# A two-helix minibinder for a DUF342 protein

The target is a DUF342 domain-containing protein from Enterococcaceae, possibly represented here by a single domain. Its site is a long helical surface, rich in leucines and aromatic residues at the centre and acidic toward both ends.

Target sequence: MGNKNEQERSRNNRLISEKERNIDELSDDRRKLEDSLLFLNDHLQRGYRSLTSINEEDLRDGDHETLRLQRMNEEQEQLFHRHLQETEEEVLESYRSQRKVLDGEIEKLHKKRSEIPWD

The binder has 67 residues, with two helices joined by a loop.

Starting binder: MKSGKKMKEELRAILQALESLAKASKGSSKPKYREAFEEFAEDVLDALERIIRELEEKLEEEEEEEE

The predicted pose of the binder on its target:
């Protein structure tokens, strides 16, 4: 009787620890993805500034081809920024949703453990 | 998960937009601009493909666990 209760308690503790590790992995995955998105954003900003710099003299001269290229670049930069912002929001929403599930599972396991008889 | 597929779709939209810009830039008469755009596009494509590959690996892992 007490030996079976201790085995069930140990199994329950292992499940709780597994869920806690899953939360750590979820947090690391979120950070990794956010870092990759920041890296991408940095390269986009630097790249567009470089393209603008190359075009500066022709833009001052009113060159029609260069004005068209610059407008296209600015419009696309705004689209990229919007997509990146939306992706960052989706990362946060995914984290919150998965965290809520894991927290609920841990709460259930704590309740089950508290119901295991001593003996 | 669902958001992983949505994130991948957003990043692929950026990839497609960049490919369209690369095509337009090849028509430019400005050699320095074409060269700079190619470097920019290559850097961005490398970063995008890395993120998309990570998302694809996560989606594959989730599908295997559901079996």
């Amino acid at each position: 009787m007490g030996n079976k209760n201790e085995q069930e308690r140990s199994r329950n503790n292992r499940l709780i620890s597994e869920k806690e590790r899953n939360i750590d992995e979820l947090s690391d995955d979120r950070r990794k993805l956010e870092d990759s998105l920041l890296f991408l954003n940095d390269h986009l900003q630097r790249g567009y500034r470089s393209l603008t710099s190359i075009n500066e003299e022709d833009l001052r001269d009113g060159d029609h081809e260069t004005l068209r290229l610059q407008r296209m670049n600015e419009e696309q930069e705004q689209l990229f920024h919007r997509h990146l912002q939306e992706t960052e929001e989706e990362v946060l929403e995914s984290y919150r949703s998965q965290r809520k599930v894991l927290d609920g599972e841990i709460e259930k396991l704590h309740k089950k453990r508290s119901e295991i008889p001593w003996d | 998960m669902k958001s992983g597929k949505k994130m991948k779709e957003e990043l692929r939209a950026i990839l497609q937009a960049l490919e369209s810009l690369a095509k337009a830039s090849k028509g430019s008469s400005k050699p320095k601009y074409r060269e700079a755009f190619e470097e920019f596009a290559e850097d961005v494509l490398d970063a995008l493909e890395r993120i998309i590959r990570e998302l694809e690996e996560k989606l594959e892992e989730e599908e295997e666990e559901e079996e």

All structures and outcomes here come from computed predictions, not measurements. Each variant makes substitutions in the reference, the best binder so far, and is compared with it.

## The central surface and the connecting loop

Predicted affinity after alanine 17 to tyrosine, tyrosine 33 to phenylalanine, phenylalanine 40 to histidine and leucine 55 to alanine is greatly reduced. In the reference, binder Tyr33 hydrogen-bonds to target Asn73, and binder Phe40 covers target Leu44, Gly47, Tyr48 and Leu51. Losing the hydroxyl or placing a polar ring on that patch could be costly, but the variant has no reliable modelled position.

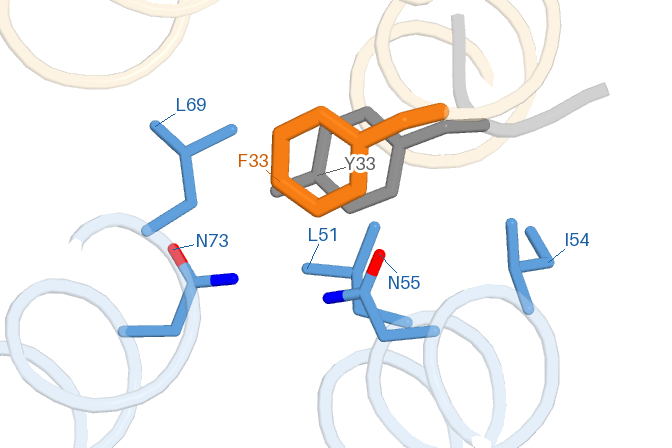
Binder tyrosine 33 to phenylalanine, old side chain gray and new orange, with target Leu51, Leu69 and Asn73 in blue. Each close-up shows one of several predicted models, with close polar atoms joined by dashes; a bond that most other predictions lack is treated as absent in the text.

The variant with leucine 21 to tryptophan, lysine 30 to arginine, tyrosine 33 to serine and glutamate 54 to glutamine is expected to bind far more weakly than the reference. Its placement is uncertain. Serine probably cannot replace the ring of binder Tyr33 against target Leu51 and Leu69, while tryptophan may crowd target Met72 and Gln76.

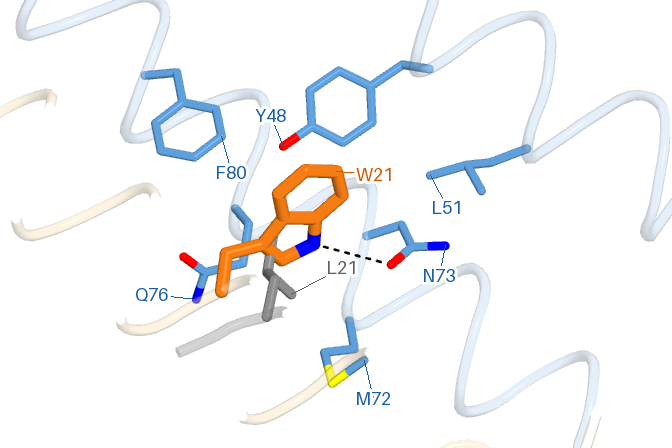
Binder leucine 21 to tryptophan, with target Met72, Gln76 and Phe80.

Prediction places leucine 18 to alanine with lysine 30 to histidine far below the reference. Binder Leu18 originally meets target Phe80, and binder Lys30 forms a salt bridge with target Asp58. The new contacts are unresolved, but alanine offers less nonpolar surface, and histidine is shorter than lysine and mostly uncharged.

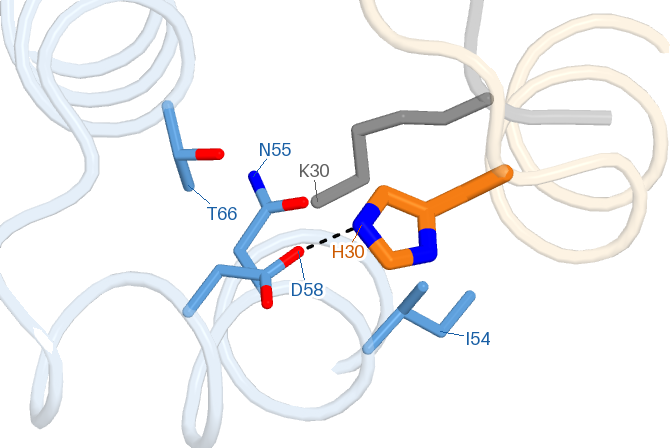
Binder lysine 30 to histidine, with target Asn55, Asp58 and Thr66.

Computed affinity after phenylalanine 40 to serine and glutamate 54 to glycine is reduced. No dependable complex emerges. Serine would leave the patch around target Gly47 poorly covered, and although binder Glu54 only grazes the target, glycine there could loosen the second helix.

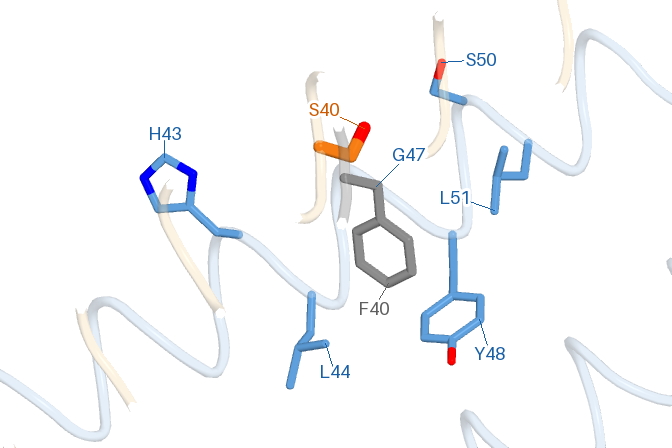
Binder phenylalanine 40 to serine, with target Leu44, Gly47, Tyr48 and Leu51.

## The faces of the two helices

The variant with methionine 7 to valine and alanine 36 to glycine is expected to bind more strongly than the reference. Binder Met7 reaches target Leu33, Thr87, Glu90 and Val91, whereas valine rests against Glu90. Binder position 36 stays marginal, and binder Asp43 gains a hydrogen bond to target His43. These contacts do not clearly explain the gain. Both substitutions are carried forward.

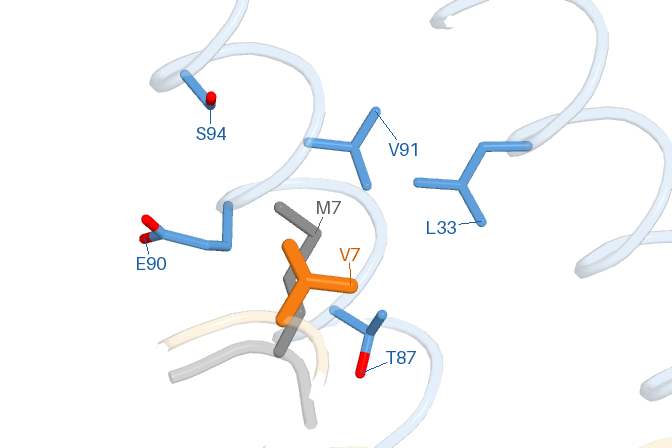
Binder methionine 7 to valine, with target Thr87, Glu90 and Val91.

Modelling puts lysine 32 to glycine with phenylalanine 40 to isoleucine far below the new reference. Glycine removes the side chain that lies against target Ile54. Isoleucine is nonpolar, but its branching near the backbone may fit the surface at target Gly47 poorly. Without a trustworthy complex, both explanations are tentative.

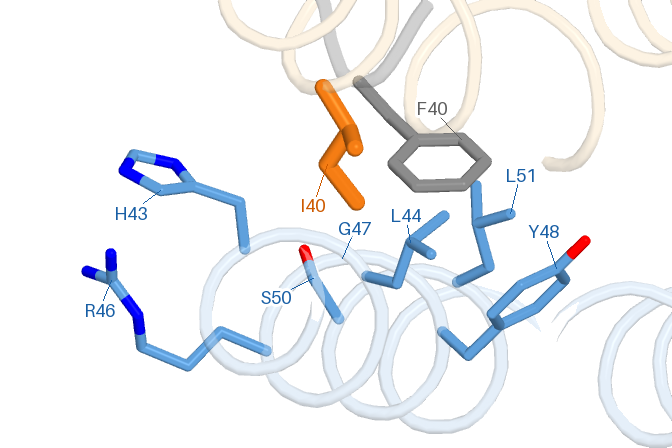
Binder phenylalanine 40 to isoleucine, overlaid on the earlier design's pose, with target Leu44, Gly47 and Leu51.

Predicted affinity after lysine 6 to alanine and phenylalanine 40 to tyrosine falls sharply. Alanine removes a positive charge beside target Glu90, and tyrosine may push a hydroxyl into the nonpolar patch around target Leu44. The variant cannot be positioned with confidence, so either could be responsible.

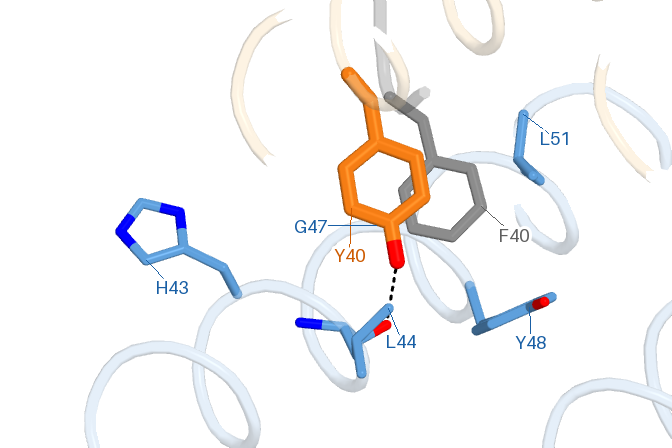
Binder phenylalanine 40 to tyrosine, with target Leu44, Tyr48 and Leu51.

The variant with isoleucine 14 to valine and arginine 50 to leucine is predicted to bind more weakly than the reference. Binder Val14 keeps target Phe80 and His83 but no longer reaches Leu84, suggesting that side-chain size matters here. Binder position 50 also loses its glancing contact with target Phe39, and binder Val7 leaves target Glu90.

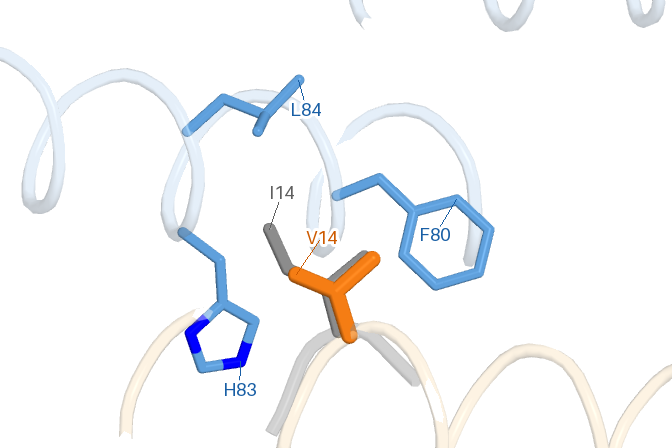
Binder isoleucine 14 to valine, with target Phe80, His83 and Leu84.

Prediction places glutamate 10 to arginine with leucine 18 to methionine far above the reference. Binder Glu10 hydrogen-bonds to target His83 but sits near the like-charged Glu86. Arginine instead forms a salt bridge with target Glu86 and lies against Thr87. Binder Met18 meets target Phe80 as leucine does, so turning repulsion into attraction is the likelier cause, though neither substitution is tested alone. Both are carried forward.

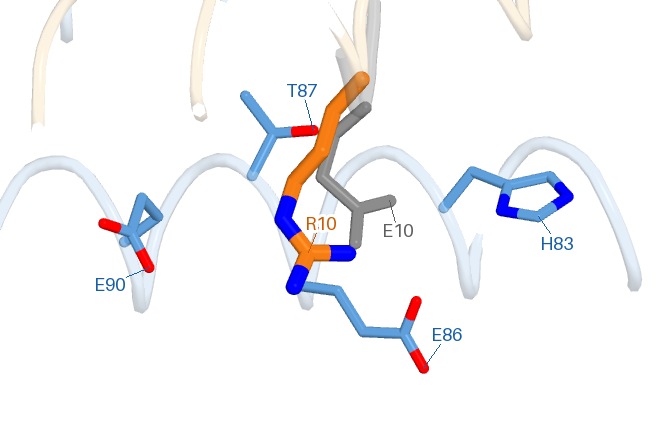
Binder glutamate 10 to arginine, with target His83, Glu86, Thr87 and Glu90.

Modelled affinity after serine 3 to lysine and leucine 21 to proline is greatly reduced. Binder Lys3 adds a hydrogen bond to target Ser97, and polar contacts appear elsewhere. However, binder Pro21 keeps only target Gln76, losing Phe80. Proline also lacks the backbone hydrogen that a helix needs, a cost that plausibly outweighs the additions.

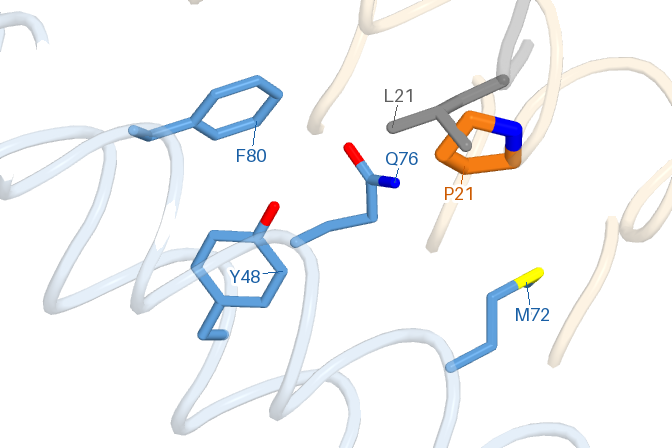
Binder leucine 21 to proline, with target Gln76 and Phe80.

The variant with tyrosine 33 to phenylalanine, phenylalanine 40 to proline, alanine 47 to serine and isoleucine 51 to phenylalanine is expected to bind far more weakly than the reference. Its arrangement is unresolved. It lacks the hydroxyl that bonds to target Asn73, adds bulk near target Ser36 and puts proline mid-helix, where it may distort the binding face.

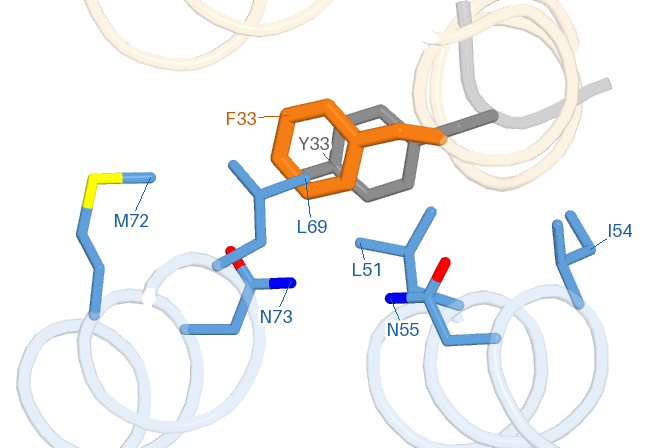
Binder tyrosine 33 to phenylalanine, overlaid on the earlier design's pose, with target Leu51, Leu69 and Asn73.

Computation ranks alanine 17 to isoleucine, tyrosine 33 to arginine, leucine 55 to threonine and lysine 58 to alanine far below the reference. No convincing complex is obtained. Arginine would bring charge between target Leu51 and Leu69, and alanine cannot keep the salt bridges from binder Lys58 to target Glu25 and Asp29.

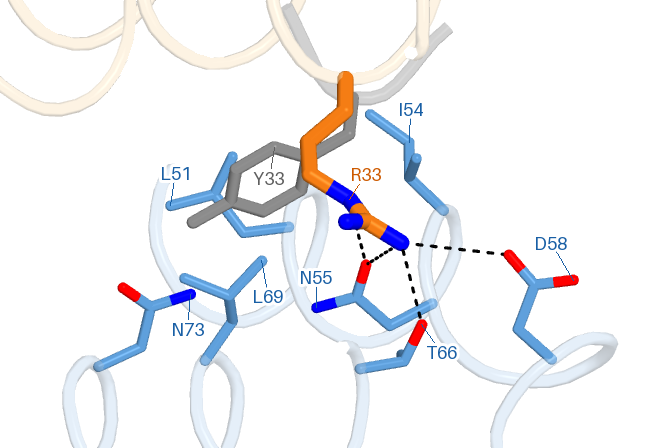
Binder tyrosine 33 to arginine, with target Leu51, Leu69 and Asn73.

## The nonpolar core and its margins

Predicted affinity after glycine 4 to leucine, isoleucine 14 to methionine, phenylalanine 40 to methionine and glutamate 54 to leucine is improved. Binder Leu4 gains contact with target Ser94, and binder Leu54 brushes target Lys32 and Ser36. Binder Met14 retains target Phe80 and His83, while binder Met40 retains target Gly47, Tyr48 and Leu51. Contacts with target Leu84 and Leu44 lapse at these positions, so neither appears essential. Binder Arg10 also adds a salt bridge to target Glu90. No single substitution can take the credit, and all four are carried forward.

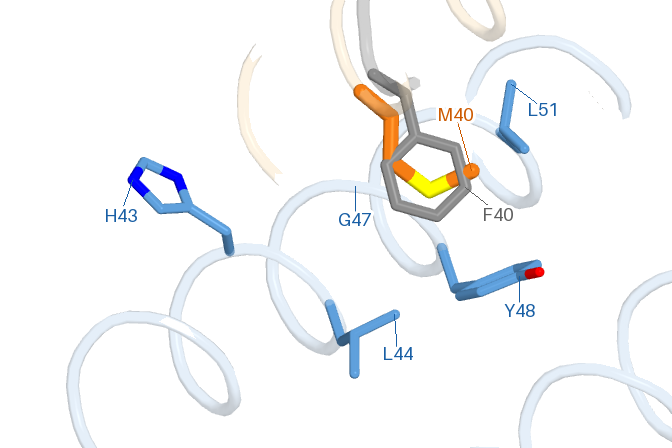
Binder phenylalanine 40 to methionine, with target Gly47, Tyr48 and Leu51.

The variant with arginine 10 to glutamate, leucine 11 to tyrosine, tyrosine 33 to histidine and arginine 50 to proline is expected to bind more weakly than the reference. Binder Tyr11 gains hydrogen bonds to target Ser36 and the Leu33 backbone, and binder His33 preserves the bond to target Asn73 while losing Asn55. Binder Glu10, however, trades salt bridges for renewed repulsion from target Glu86. That reversal and a proline in the second helix probably outweigh the gains.

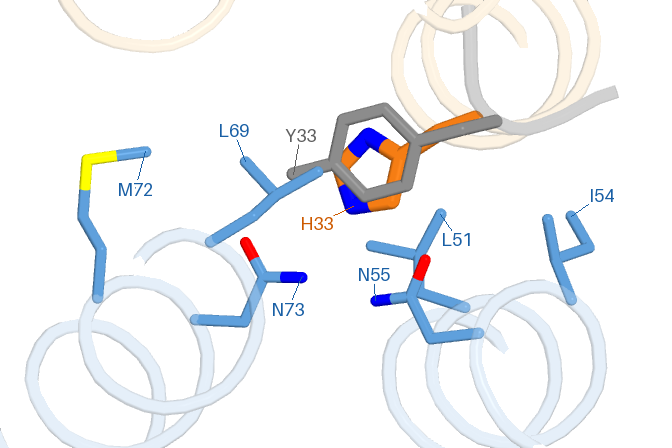
Binder tyrosine 33 to histidine, with target Leu51, Asn55, Leu69 and Asn73.

Prediction places isoleucine 51 to threonine with glutamate 61 to lysine about level with the reference. Binder Thr51 loses target Leu40 but keeps Leu37 and adds a hydrogen bond to Ser36, apparently an even exchange. Binder position 61 makes no lasting contact in either form. The reference is retained.

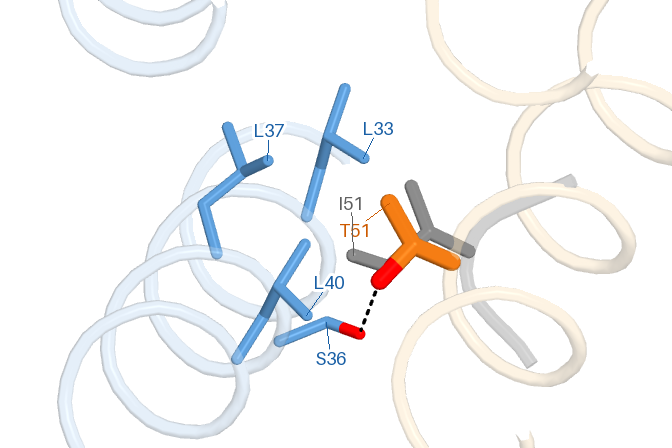
Binder isoleucine 51 to threonine, with target Ser36, Leu37 and Leu40.

Computed affinity after lysine 30 to serine, aspartate 43 to alanine, aspartate 46 to glycine and lysine 58 to methionine is essentially unchanged. The lysines' salt bridges give way to contacts that may compensate: binder Ser30 hydrogen-bonds to target Asp58, and binder Met58 lies against target Asp29 and Leu33. Binder Ala43 still meets target His43, binder position 46 stays clear, and binder Lys32 gains a salt bridge to target Glu57. These substitutions are not kept.

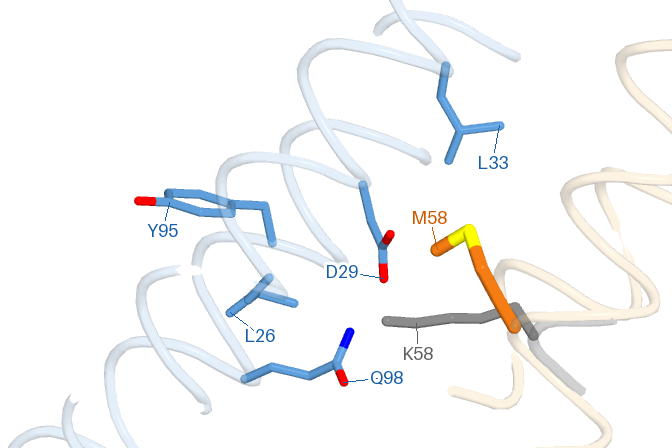
Binder lysine 58 to methionine, with target Asp29 and Leu33.

## The interface as a whole

The best design ranks far above the start in prediction. Its new residues are Leu4, Val7, Arg10, Met14, Met18, Gly36, Met40 and Leu54.

Final binder: MKSLKKVKERLRAMLQAMESLAKASKGSSKPKYREGFEEMAEDVLDALERIIRLLEEKLEEEEEEEE

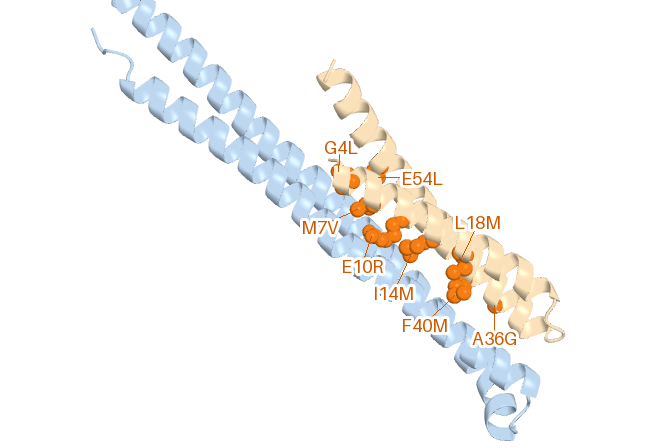
The final complex, target pale blue and binder pale orange, with side chains that differ from the start as orange spheres.

Because every variant combines substitutions, preferences at single positions are inferences. On the binder's first helix, the predictions favor a positive side chain at position 10, facing target Glu86 and Glu90, and sizeable nonpolar ones at binder positions 14, 18 and 21 around target Phe80.

On the second helix, they favor a ring at position 33 that covers target Leu51 and Leu69 while hydrogen-bonding to Asn73, as tyrosine does. Binder position 40 suits methionine or phenylalanine, which can lie across target Gly47. There is more latitude at binder positions 30, 51 and 58, where one kind of contact can apparently replace another.

The predictions argue against negative charge at binder position 10, smaller side chains at 14 and 18, polar or beta-branched residues at 40, and proline within either helix.